The target is UPF0237 protein UC3_00833, a bacterial protein, and the sequence used here may be just one domain of it. The site combines a stretch of beta strands, carrying both hydrophobic and polar side chains, with a helical segment and short tail at the C-terminus.

Target sequence: MRGILTVVGKDKVGIIAGVSQELAALNLNILDVSQTIMDNYFTMMMVLSLEKSTVSFEEIREKLNVLGQSLGVTIHIQNEEIFNTMHKL

The binder is a 116-residue nanobody that starts as: QLQLVESGGGLVQAGGSMRLSCAASGTISLYLHGWHRQAPGKQRELVAKILISLTDYDDSVKGRFTISRDNTKNTVYLQMNSLKVEDTAVYYCAAIYFLEPDVIYWGQGTQVTVSS

This is the structural model for those sequences.
């Protein structure tokens, strides 16, 4: 199962480093990254492998939410089923 | 509110190529994008979709069509090669904001006509 991570907030040093460190601690492998900075506004999306996770998806979501608060950004994770929404049209 | 404007449609001979563009009114970095088409008398159908590096295609267009995006230009593309008369349709760009997936943004459509 794969997860889609988003990070949005005011750009500052240490966002990517902090996120990557937490993903490693949760044993979440990064499969792809797309990152853009616009007018000091940081946006990033990642595709993650959740197969080797040591904790539940809800715990992953909560830990990433807490990390976002500490980094001053908003972090969300959803399973890849969001990718299937286009077919339901 | 994200606004989408398609361009690049028109008349093309069978076997030819055409590239559609979908220009967005703002950043597209957090969106799932797709191209749909509607042929006369048929329901609108998904042709291709993209999220980051994840792509998927309808079986009828695999190997002929390529969806891509350029976040710096806020634009999504559909490269259509080896066109067939059956590809004749109005093509629509669609976007879904990742964090609010119940809302779908649609363009107005661009006509693609493939003549034999």
């Amino acid at each position: 199962m794969r997860g889609i991570l988003t990070v949005v907030g005011k750009d500052k040093v240490g966002i990517i480093a902090g996120v990557s460190q937490e993903l490693a601690a949760l044993n979440l492998n990064i499969l792809d990254v797309s990152q853009t900075i616009m007018d000091n506004y940081f946006t990033m999306m990642m595709v993650l492998s959740l197969e080797k996770s040591t904790v539940s998806f809800e715990e992953i979501r909560e830990k990433l939410n807490v990390l976002g608060q500490s980094l001053g950004v908003t972090i969300h994770i959803q399973n890849e089923e969001i990718f299937n929404t286009m077919h339901k049209l | 509110q994200l606004q989408l404007v398609e361009s690049g449609g028109g008349l093309v001979q069978a076997g030819g190529s055409m590239r559609l563009s979908c220009a967005a009114s703002g950043t597209i970095s957090l969106y799932l994008h797709g191209w749909h088409r509607q042929a006369p008398g048929k329901q609108r159908e998904l042709v291709a979709k993209i999220l980051i590096s994840l792509t998927d295609y309808d079986d009828s267009v695999k190997g002929r069509f390529t969806i891509s995006r350029d976040n710096t230009k806020n634009t999504v593309y559909l490269q259509m090669n080896s066109l067939k008369v059956e590809d004749t349709a109005v093509y629509y760009c669609a976007a879904i904001y990742f964090l609010e997936p119940d809302v779908i943004y649609w363009g107005q459509g661009t006509q693609v006509t493939v003549s034999s």

Residues are numbered sequentially along each chain, so these are not standard antibody numbers. Every structure and outcome here is computed, not measured. Each round compares a variant with the parent sequence, meaning the best design up to that point, and all edits are to the binder.

## Round 1: position 54

Changing leucine 54 to tyrosine is predicted to impair binding. In the parent sequence, this CDR2 leucine rests against Phe83 on the target's helix. The variant cannot be placed on the target with confidence, so there are no new contacts to inspect. A broad, rigid ring may fit poorly here, but that is an inference. Leu54 stays.

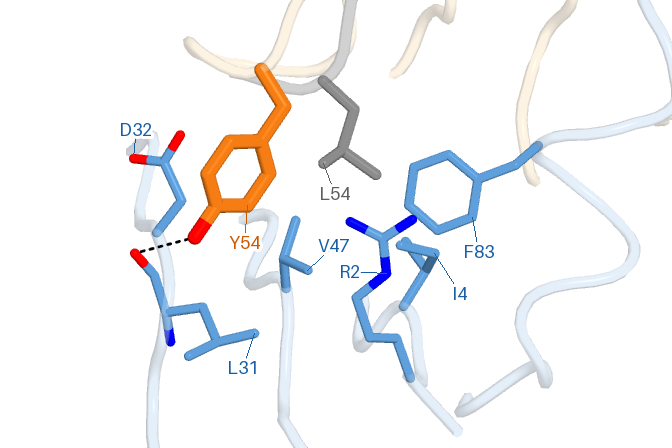
Leucine 54 to tyrosine near target Arg2, Val47 and Phe83, with the old side chain in gray, the new one in orange and target residues in blue. Each close-up shows one of several predicted models, with close polar atoms joined by dashes; some don't hold up in repeat predictions, and the text doesn't count them.

## Round 2: position 54

Changing leucine 54 to lysine is predicted to be harmless, though no improvement. The leucine's contact with target Phe83 disappears, and the lysine brings its positive charge close to target Arg2. Binder Leu32 and Leu46 also lose target Met86, and binder Lys49 loses its hydrogen bond to the backbone of Phe83.

These changes look unfavorable and do not explain the neutral result. Perhaps a flexible chain is easier to accommodate than a tyrosine ring. The parent sequence is unchanged.

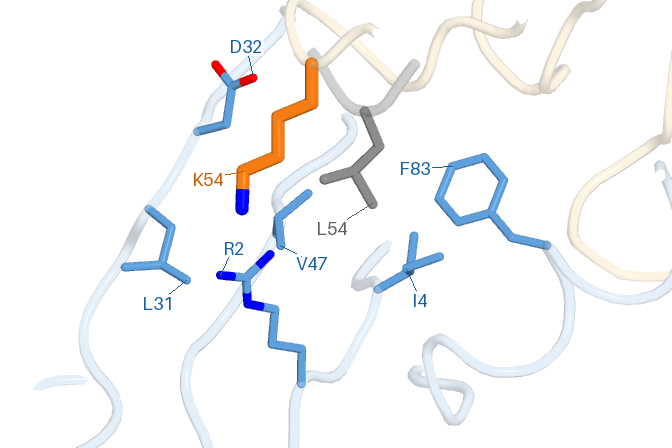
Leucine 54 to lysine, shown with target Arg2, Asp32, Val47 and Phe83.

## Round 3: position 53

With serine 53 changed to aspartate, the design is expected to be a weaker binder. Ser53 in CDR2 sits against target Asp32 and hydrogen bonds to it through both backbone and side chain. No reliable complex emerges for the variant, but the chemistry suggests a cause: a hydroxyl that can donate a hydrogen bond becomes a negative charge facing another negative charge. The serine is retained.

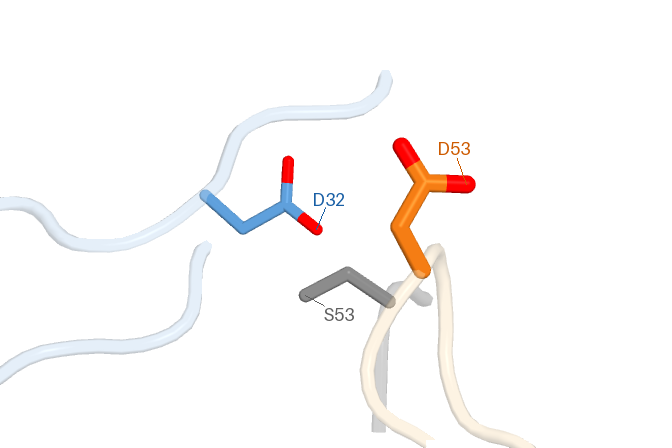
Serine 53 to aspartate beside target Asp32.

## Round 4: positions 52 and 99

Combining isoleucine 52 to arginine with leucine 99 to glutamine is predicted to be harmful. Ile52 in CDR2 lies across the target's strands at Asp32, Met45, Met46 and Val47, while Leu99 in CDR3 touches target His76.

Both edits put polar groups where hydrocarbon makes the contact, which could cost packing. The variant's binding geometry is uncertain, however, and neither edit is tested alone, so the blame cannot be divided. Both are dropped.

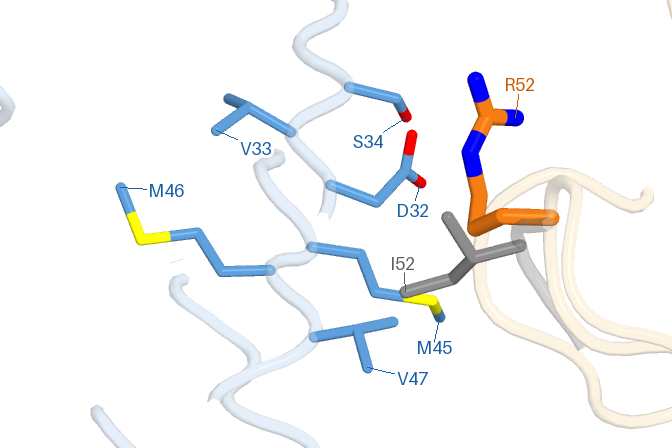
Isoleucine 52 to arginine, with target Asp32, Met45, Met46 and Val47.

## Round 5: positions 49 and 52

Lysine 49 to serine plus isoleucine 52 to asparagine is predicted to leave binding about the same. Lys49 in CDR2 reaches target Phe83, Met86 and His87, hydrogen bonding to the Phe83 backbone and to His87. The much shorter serine only grazes Phe83 and Met86. At binder position 52, asparagine trades the isoleucine's broad packing for a hydrogen bond to target Asp32.

Elsewhere, binder Leu32 gains target Ile82 and binder Leu54 gains target Arg2, while CDR1 loses its contacts with target Thr6, Val8 and Thr43. The gains may offset the losses. Position 52 seems able to accept a compact polar residue, at least in this pairing, but neither edit is carried forward.

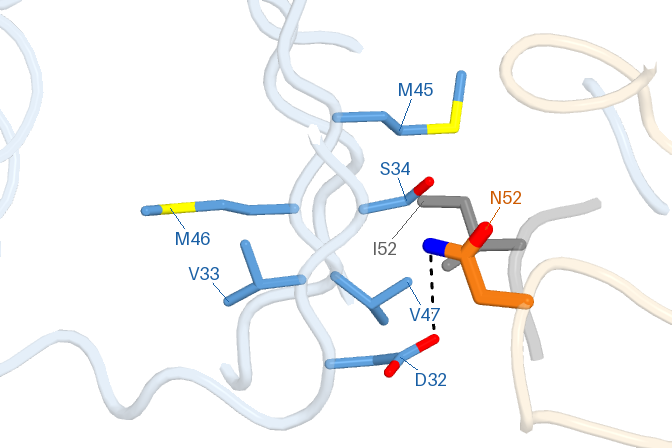
Isoleucine 52 to asparagine among target Asp32, Ser34, Met45 and Val47.

## Round 6: positions 52 and 101

Isoleucine 52 to tyrosine, together with proline 101 to phenylalanine, is predicted to impair binding. Binder Ile52 is well seated on the strands, whereas Pro101 in CDR3 only brushes target Ile82 and Thr85. There is no trustworthy arrangement for the variant. The tyrosine could crowd the strands, or losing proline could loosen the loop, and this round cannot separate the two. The parent sequence stands.

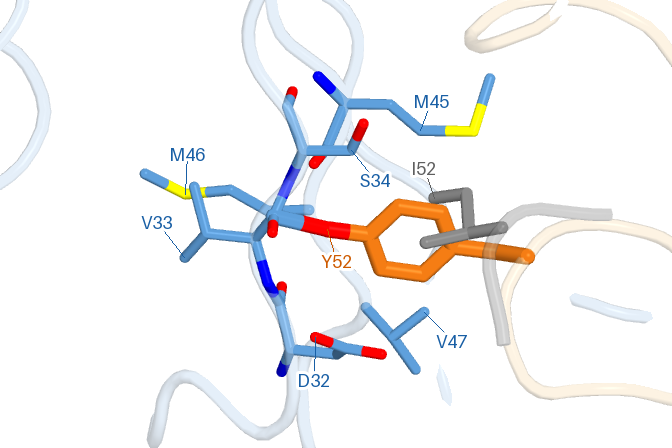
Isoleucine 52 to tyrosine, with target Asp32, Val33, Met45 and Met46.

## Round 7: positions 53 and 55

A variant carrying serine 53 to tyrosine and threonine 55 to methionine is expected to be a weaker binder. Of these CDR2 residues, Ser53 is hydrogen bonded to target Asp32, while Thr55 makes only glancing contact with target Phe83.

Tyrosine keeps a hydroxyl but holds it much farther from the backbone, so it probably cannot reproduce serine's geometry. That remains a guess, since the edits come together and the modelled complex is unreliable. Neither is kept.

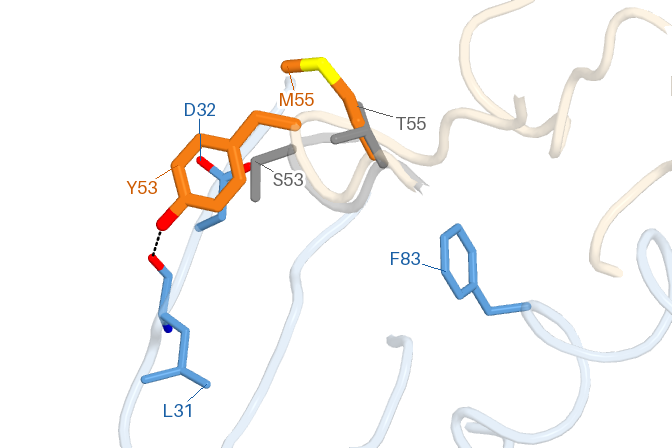
Serine 53 to tyrosine and threonine 55 to methionine, with target Leu31, Asp32 and Phe83.

## Round 8: position 52

On its own, isoleucine 52 to tyrosine is predicted to be harmful. The isoleucine's fit against target Asp32, Met45, Met46 and Val47 again gives way to a complex that cannot be modelled with confidence. So the tyrosine is enough to do damage without the proline edit of round 6.

Size offers a plausible reading of this position: the variant with compact asparagine holds level, while those with larger tyrosine or arginine fall behind. Ile52 remains.

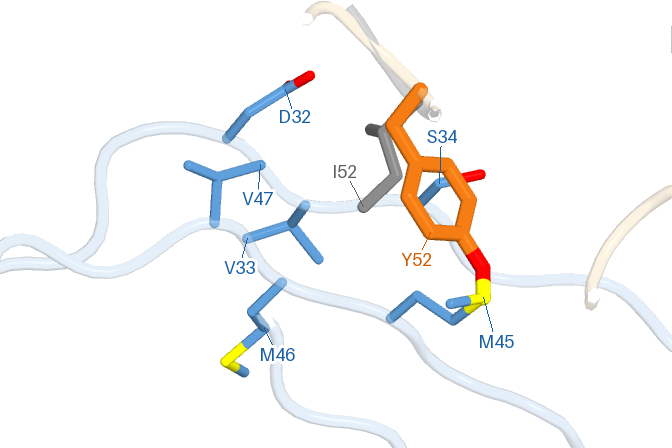
Isoleucine 52 to tyrosine next to target Asp32, Ser34, Met45 and Val47.

## Round 9: position 98

Changing phenylalanine 98 to valine is predicted to improve binding. The CDR3 phenylalanine contacts target Ile4, Thr6, Met45, Gln78 and Ile82. Valine retains only the packing against Met45 and the hydrogen bond from its own backbone to Gln78. Meanwhile, binder Leu99 gains target Thr6 and binder Leu30 loses target Val8.

Touching more residues does not necessarily mean fitting better. A small, beta-branched side chain may let the loop settle more comfortably against the strands. Val98 joins the parent sequence.

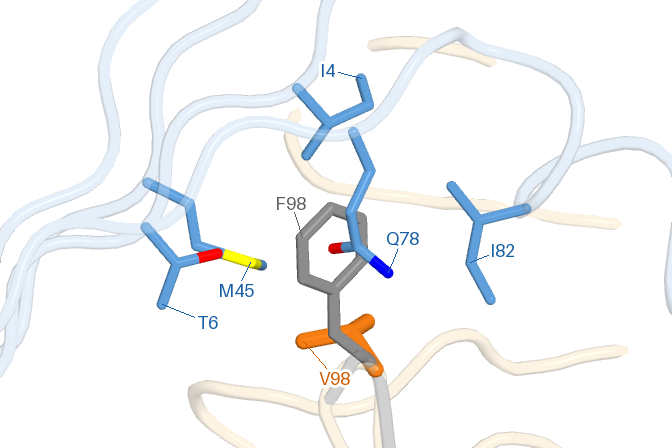
Phenylalanine 98 to valine, with target Ile4, Thr6, Met45, Gln78 and Ile82.

## Round 10: position 55

Threonine 55 to methionine is predicted to be harmless. Old and new side chains alike only skim target Phe83, so the extra hydrophobic length appears to find nothing to bury against. This points toward the tyrosine as the problem in round 7, although the parent sequence has changed since then. With no gain on offer, Thr55 stays.

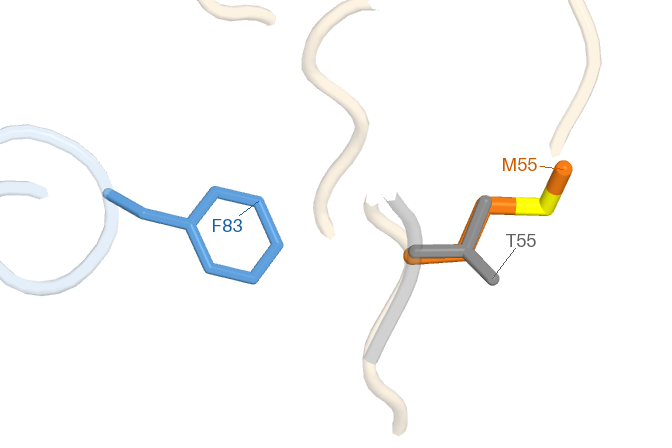
Threonine 55 to methionine near target Phe83.

## Round 11: positions 54 and 102

With leucine 54 changed to arginine and aspartate 102 to phenylalanine, the design is expected to be a stronger binder. Binder Leu54 touches target Val47 and Phe83, whereas the arginine lies along target Leu31, Asp32 and Val47, despite the like charge of target Arg2 nearby. In CDR3, Asp102 has no consistent partner, but phenylalanine meets target Gln78, Ile82, Phe83 and Met86.

The whole nanobody shifts. Its Leu32 and framework His36 pick up target His87, the histidine with a hydrogen bond. Its Leu30 loses target Met45, and its Leu32 and Leu46 lose target Met86.

Covering the hydrophobic face of the helix with a ring is a plausible benefit, as is placing arginine near an acidic residue, but this comparison isolates neither. Both edits are carried forward.

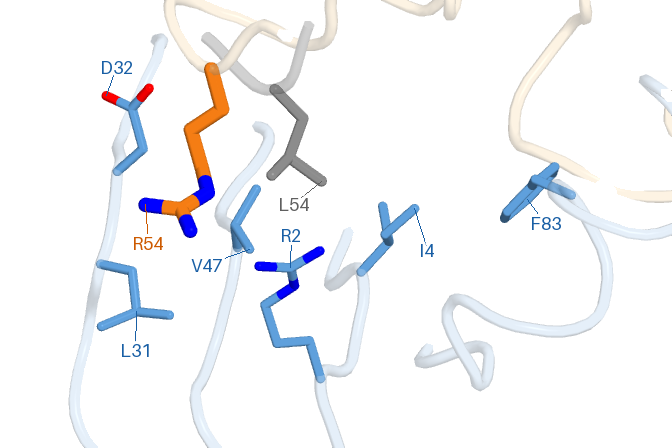
Leucine 54 to arginine, with target Arg2, Leu31, Asp32, Val47 and Phe83.

## Round 12: position 29

Serine 29 to isoleucine is predicted to make little difference to binding. In the current parent sequence, this CDR1 serine lightly touches target Thr36, Met38, Thr43 and Met45. Isoleucine makes firmer contact with target Ser34, Thr36 and Thr43. Binder Leu30 also gains target Thr6 and Thr43, and binder Asn71 hydrogen bonds to target Ser34.

However, binder Leu32 and His36 let go of target His87, so gains on the strands may be cancelled at the helix. The edit is not kept.

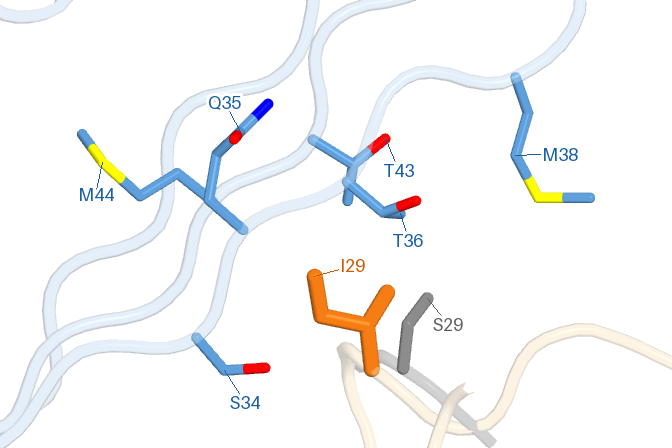
Serine 29 to isoleucine, with target Ser34, Thr36, Met38 and Thr43.

## Round 13: position 102

Changing phenylalanine 102 to valine is predicted to impair binding. The ring spans target Gln78, Ile82, Phe83 and Met86, while valine hardly reaches Gln78. Binder Leu30 and Leu32 gain contacts on the strands, but binder Leu32, His36 and Leu46 lose interactions with target His87.

Hydrophobic character alone seems insufficient here, and reach probably matters too. This supports a contribution from Phe102 in round 11, without settling what binder Arg54 adds. The phenylalanine stays.

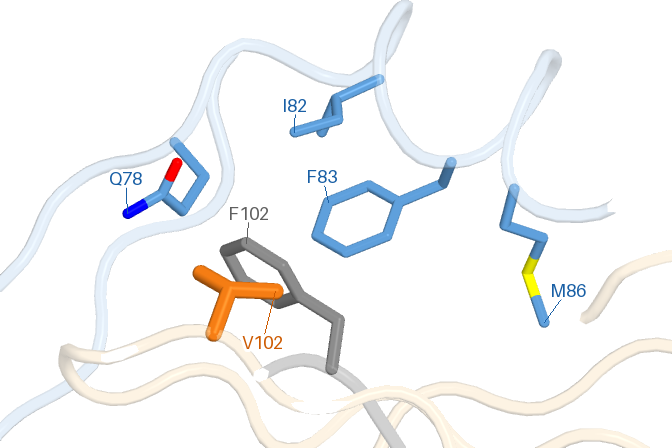
Phenylalanine 102 to valine, with target Gln78, Ile82, Phe83 and Met86.

## Round 14: positions 32 and 96

Pairing leucine 32 to alanine with isoleucine 96 to leucine is predicted to be helpful. In CDR1, alanine keeps the contact with target Phe83 and gives up His87. In CDR3, Ile96 touches target Phe83, Met86 and His87, while leucine sits against Ile82 and Met86.

Binder Lys49 loses a hydrogen bond to target Asn84 but now packs against Phe83 and bonds to its backbone. Binder Leu30 gains target Thr6, and binder His36 parts from target His87. Trimming one side chain and moving the branch point of another may seat the helix better, though neither edit can take the credit alone. Both enter the parent sequence.

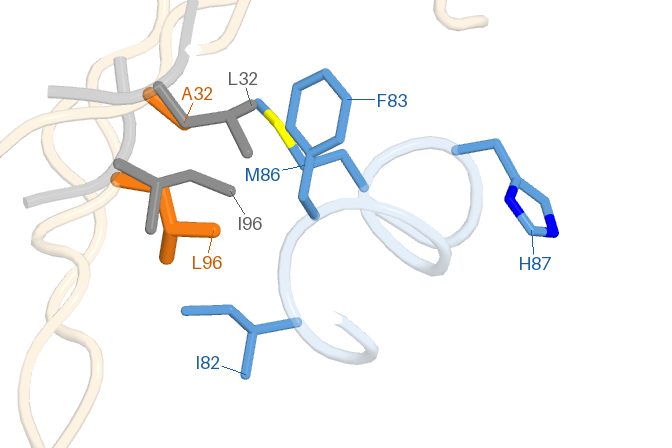
Isoleucine 96 to leucine and leucine 32 to alanine, with target Ile82, Phe83, Met86 and His87.

## Round 15: position 99

Leucine 99 to valine is predicted to improve binding. Either residue at this CDR3 position rests on target Thr6 and His76, so the contacts do not explain the gain. Valine has fewer side-chain conformations to give up on binding, which is one possible reason. Val99 is carried forward.

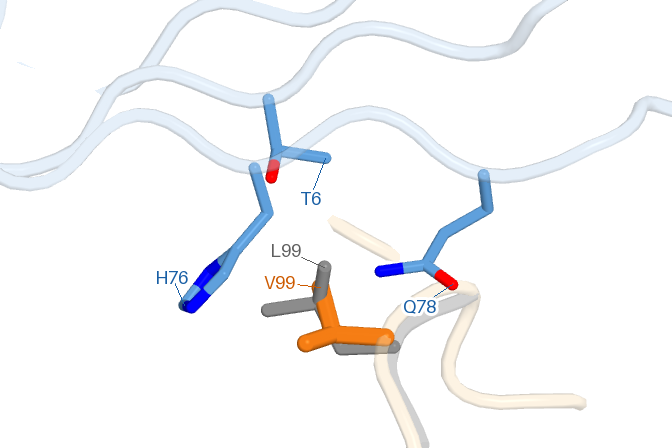
Leucine 99 to valine, with target Thr6, His76 and Gln78.

## Round 16: position 96

With leucine 96 changed to tryptophan, the design is expected to be a much weaker binder. Tryptophan keeps the leucine's contacts with target Ile82 and Met86 and adds Phe83 and His87. Binder Lys49, though, loses its hydrogen bonds to the backbone of target Phe83 and Asn84, and exchanges its Met86 contact for His87.

The bulky indole may wedge against the helix and spoil the neighboring polar interactions, in a space that accommodates leucine or isoleucine. Leu96 is retained.

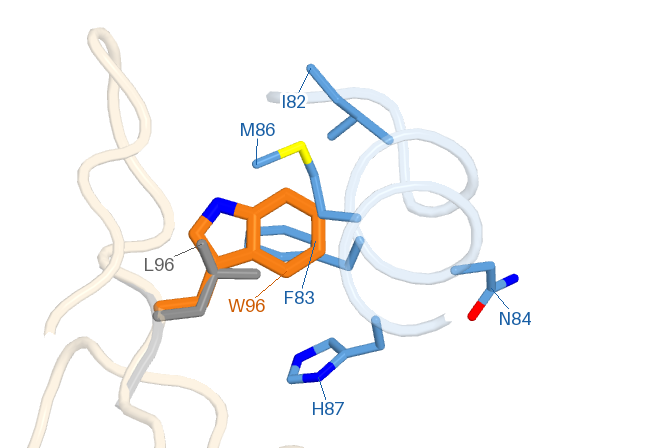
Leucine 96 to tryptophan, with target Ile82, Phe83, Asn84, Met86 and His87.

## Round 17: position 49

Changing lysine 49 to arginine is predicted to be harmful. The lysine hydrogen bonds to the backbone of target Phe83 and Asn84 and lies against Phe83 and Met86. Arginine preserves the Phe83 interactions, bonds to Asn84 and His87, and leans on His87, but it lacks the Asn84 backbone bond and the Met86 packing.

Since the charge is the same, shape is the likelier cause: the wide guanidinium group may fit less well than lysine's small tip. The parent sequence keeps Lys49.

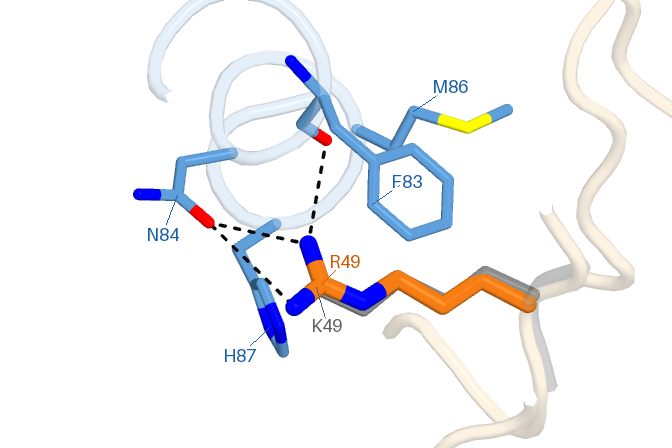
Lysine 49 to arginine, with target Phe83, Asn84, Met86 and His87.

## Round 18: positions 33 and 98

Histidine 33 to methionine together with valine 98 to histidine is predicted to impair binding severely. At CDR1 position 33, both residues have only marginal contact with target Met86. In CDR3, His98 keeps valine's contacts with target Ile4 and Met45 and adds packing and a hydrogen bond to Thr6. Binder Val99 loses that same Thr6, binder Lys49 loses its bond to the target Asn84 backbone, and binder Leu30 gains target Thr43.

A larger, polar ring on a hydrophobic patch could be costly, in line with valine outperforming phenylalanine earlier. An effect from position 33 cannot be excluded, though. Both edits are dropped.

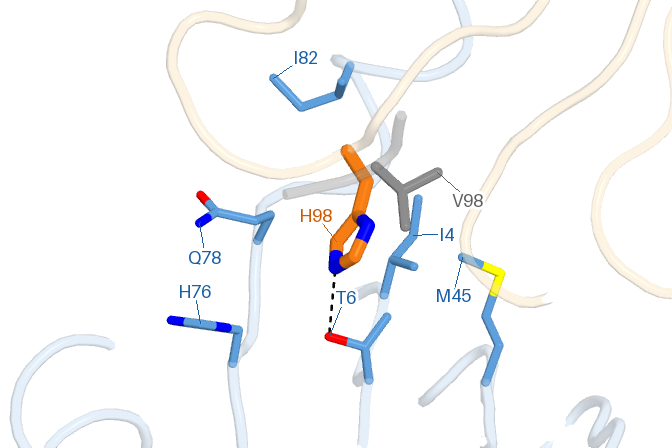
Valine 98 to histidine, with target Ile4, Thr6, Met45 and Gln78.

## The overall result

The best design is the parent sequence from round 15, which is expected to be a much stronger binder than the start. It carries leucine 32 to alanine, leucine 54 to arginine, isoleucine 96 to leucine, phenylalanine 98 to valine, leucine 99 to valine and aspartate 102 to phenylalanine.

Final sequence: QLQLVESGGGLVQAGGSMRLSCAASGTISLYAHGWHRQAPGKQRELVAKILISRTDYDDSVKGRFTISRDNTKNTVYLQMNSLKVEDTAVYYCAALYVVEPFVIYWGQGTQVTVSS

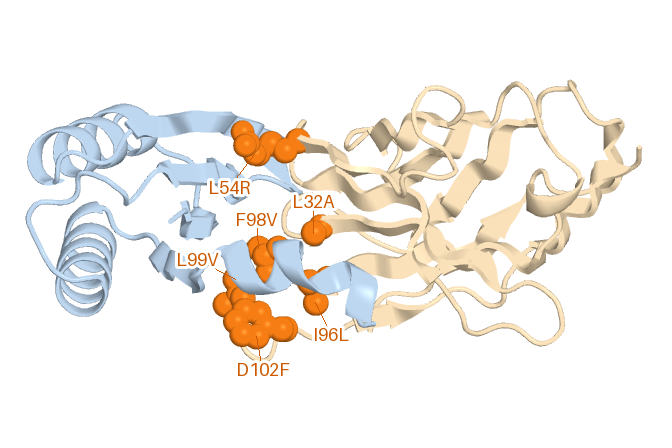
The whole final complex, with the target in pale blue, the binder in pale orange and side chains that differ from the start as orange spheres.

Against the target's strands, the predictions favor compact side chains. Binder Val98 covers target Ile4 and Met45, binder Val99 meets target Thr6 and His76, and binder Ile52 lies across target Asp32 and Met45. Binder Ser53 supplies a small hydrogen bond donor for that same aspartate. Position 54 accepts a long, flexible, positive residue, with arginine favored in combination with binder Phe102.

Against the helix, they favor a large hydrophobic ring at 102 reaching target Ile82, Leu96 paired with a small Ala32, and Lys49 bonding to the target backbone. Binder Leu30 and Leu51 add packing on the strands, and binder Ile104 and Trp106 cover target Leu89, although none of these is varied.

The predictions argue against tyrosine at 52 or 54, a negative charge at 53, tryptophan at 96, arginine at 49 and shrinking 102 to valine, and they lean against rings at 53 and 98. On this target, a side chain sized to its space appears to matter more than one that touches additional residues.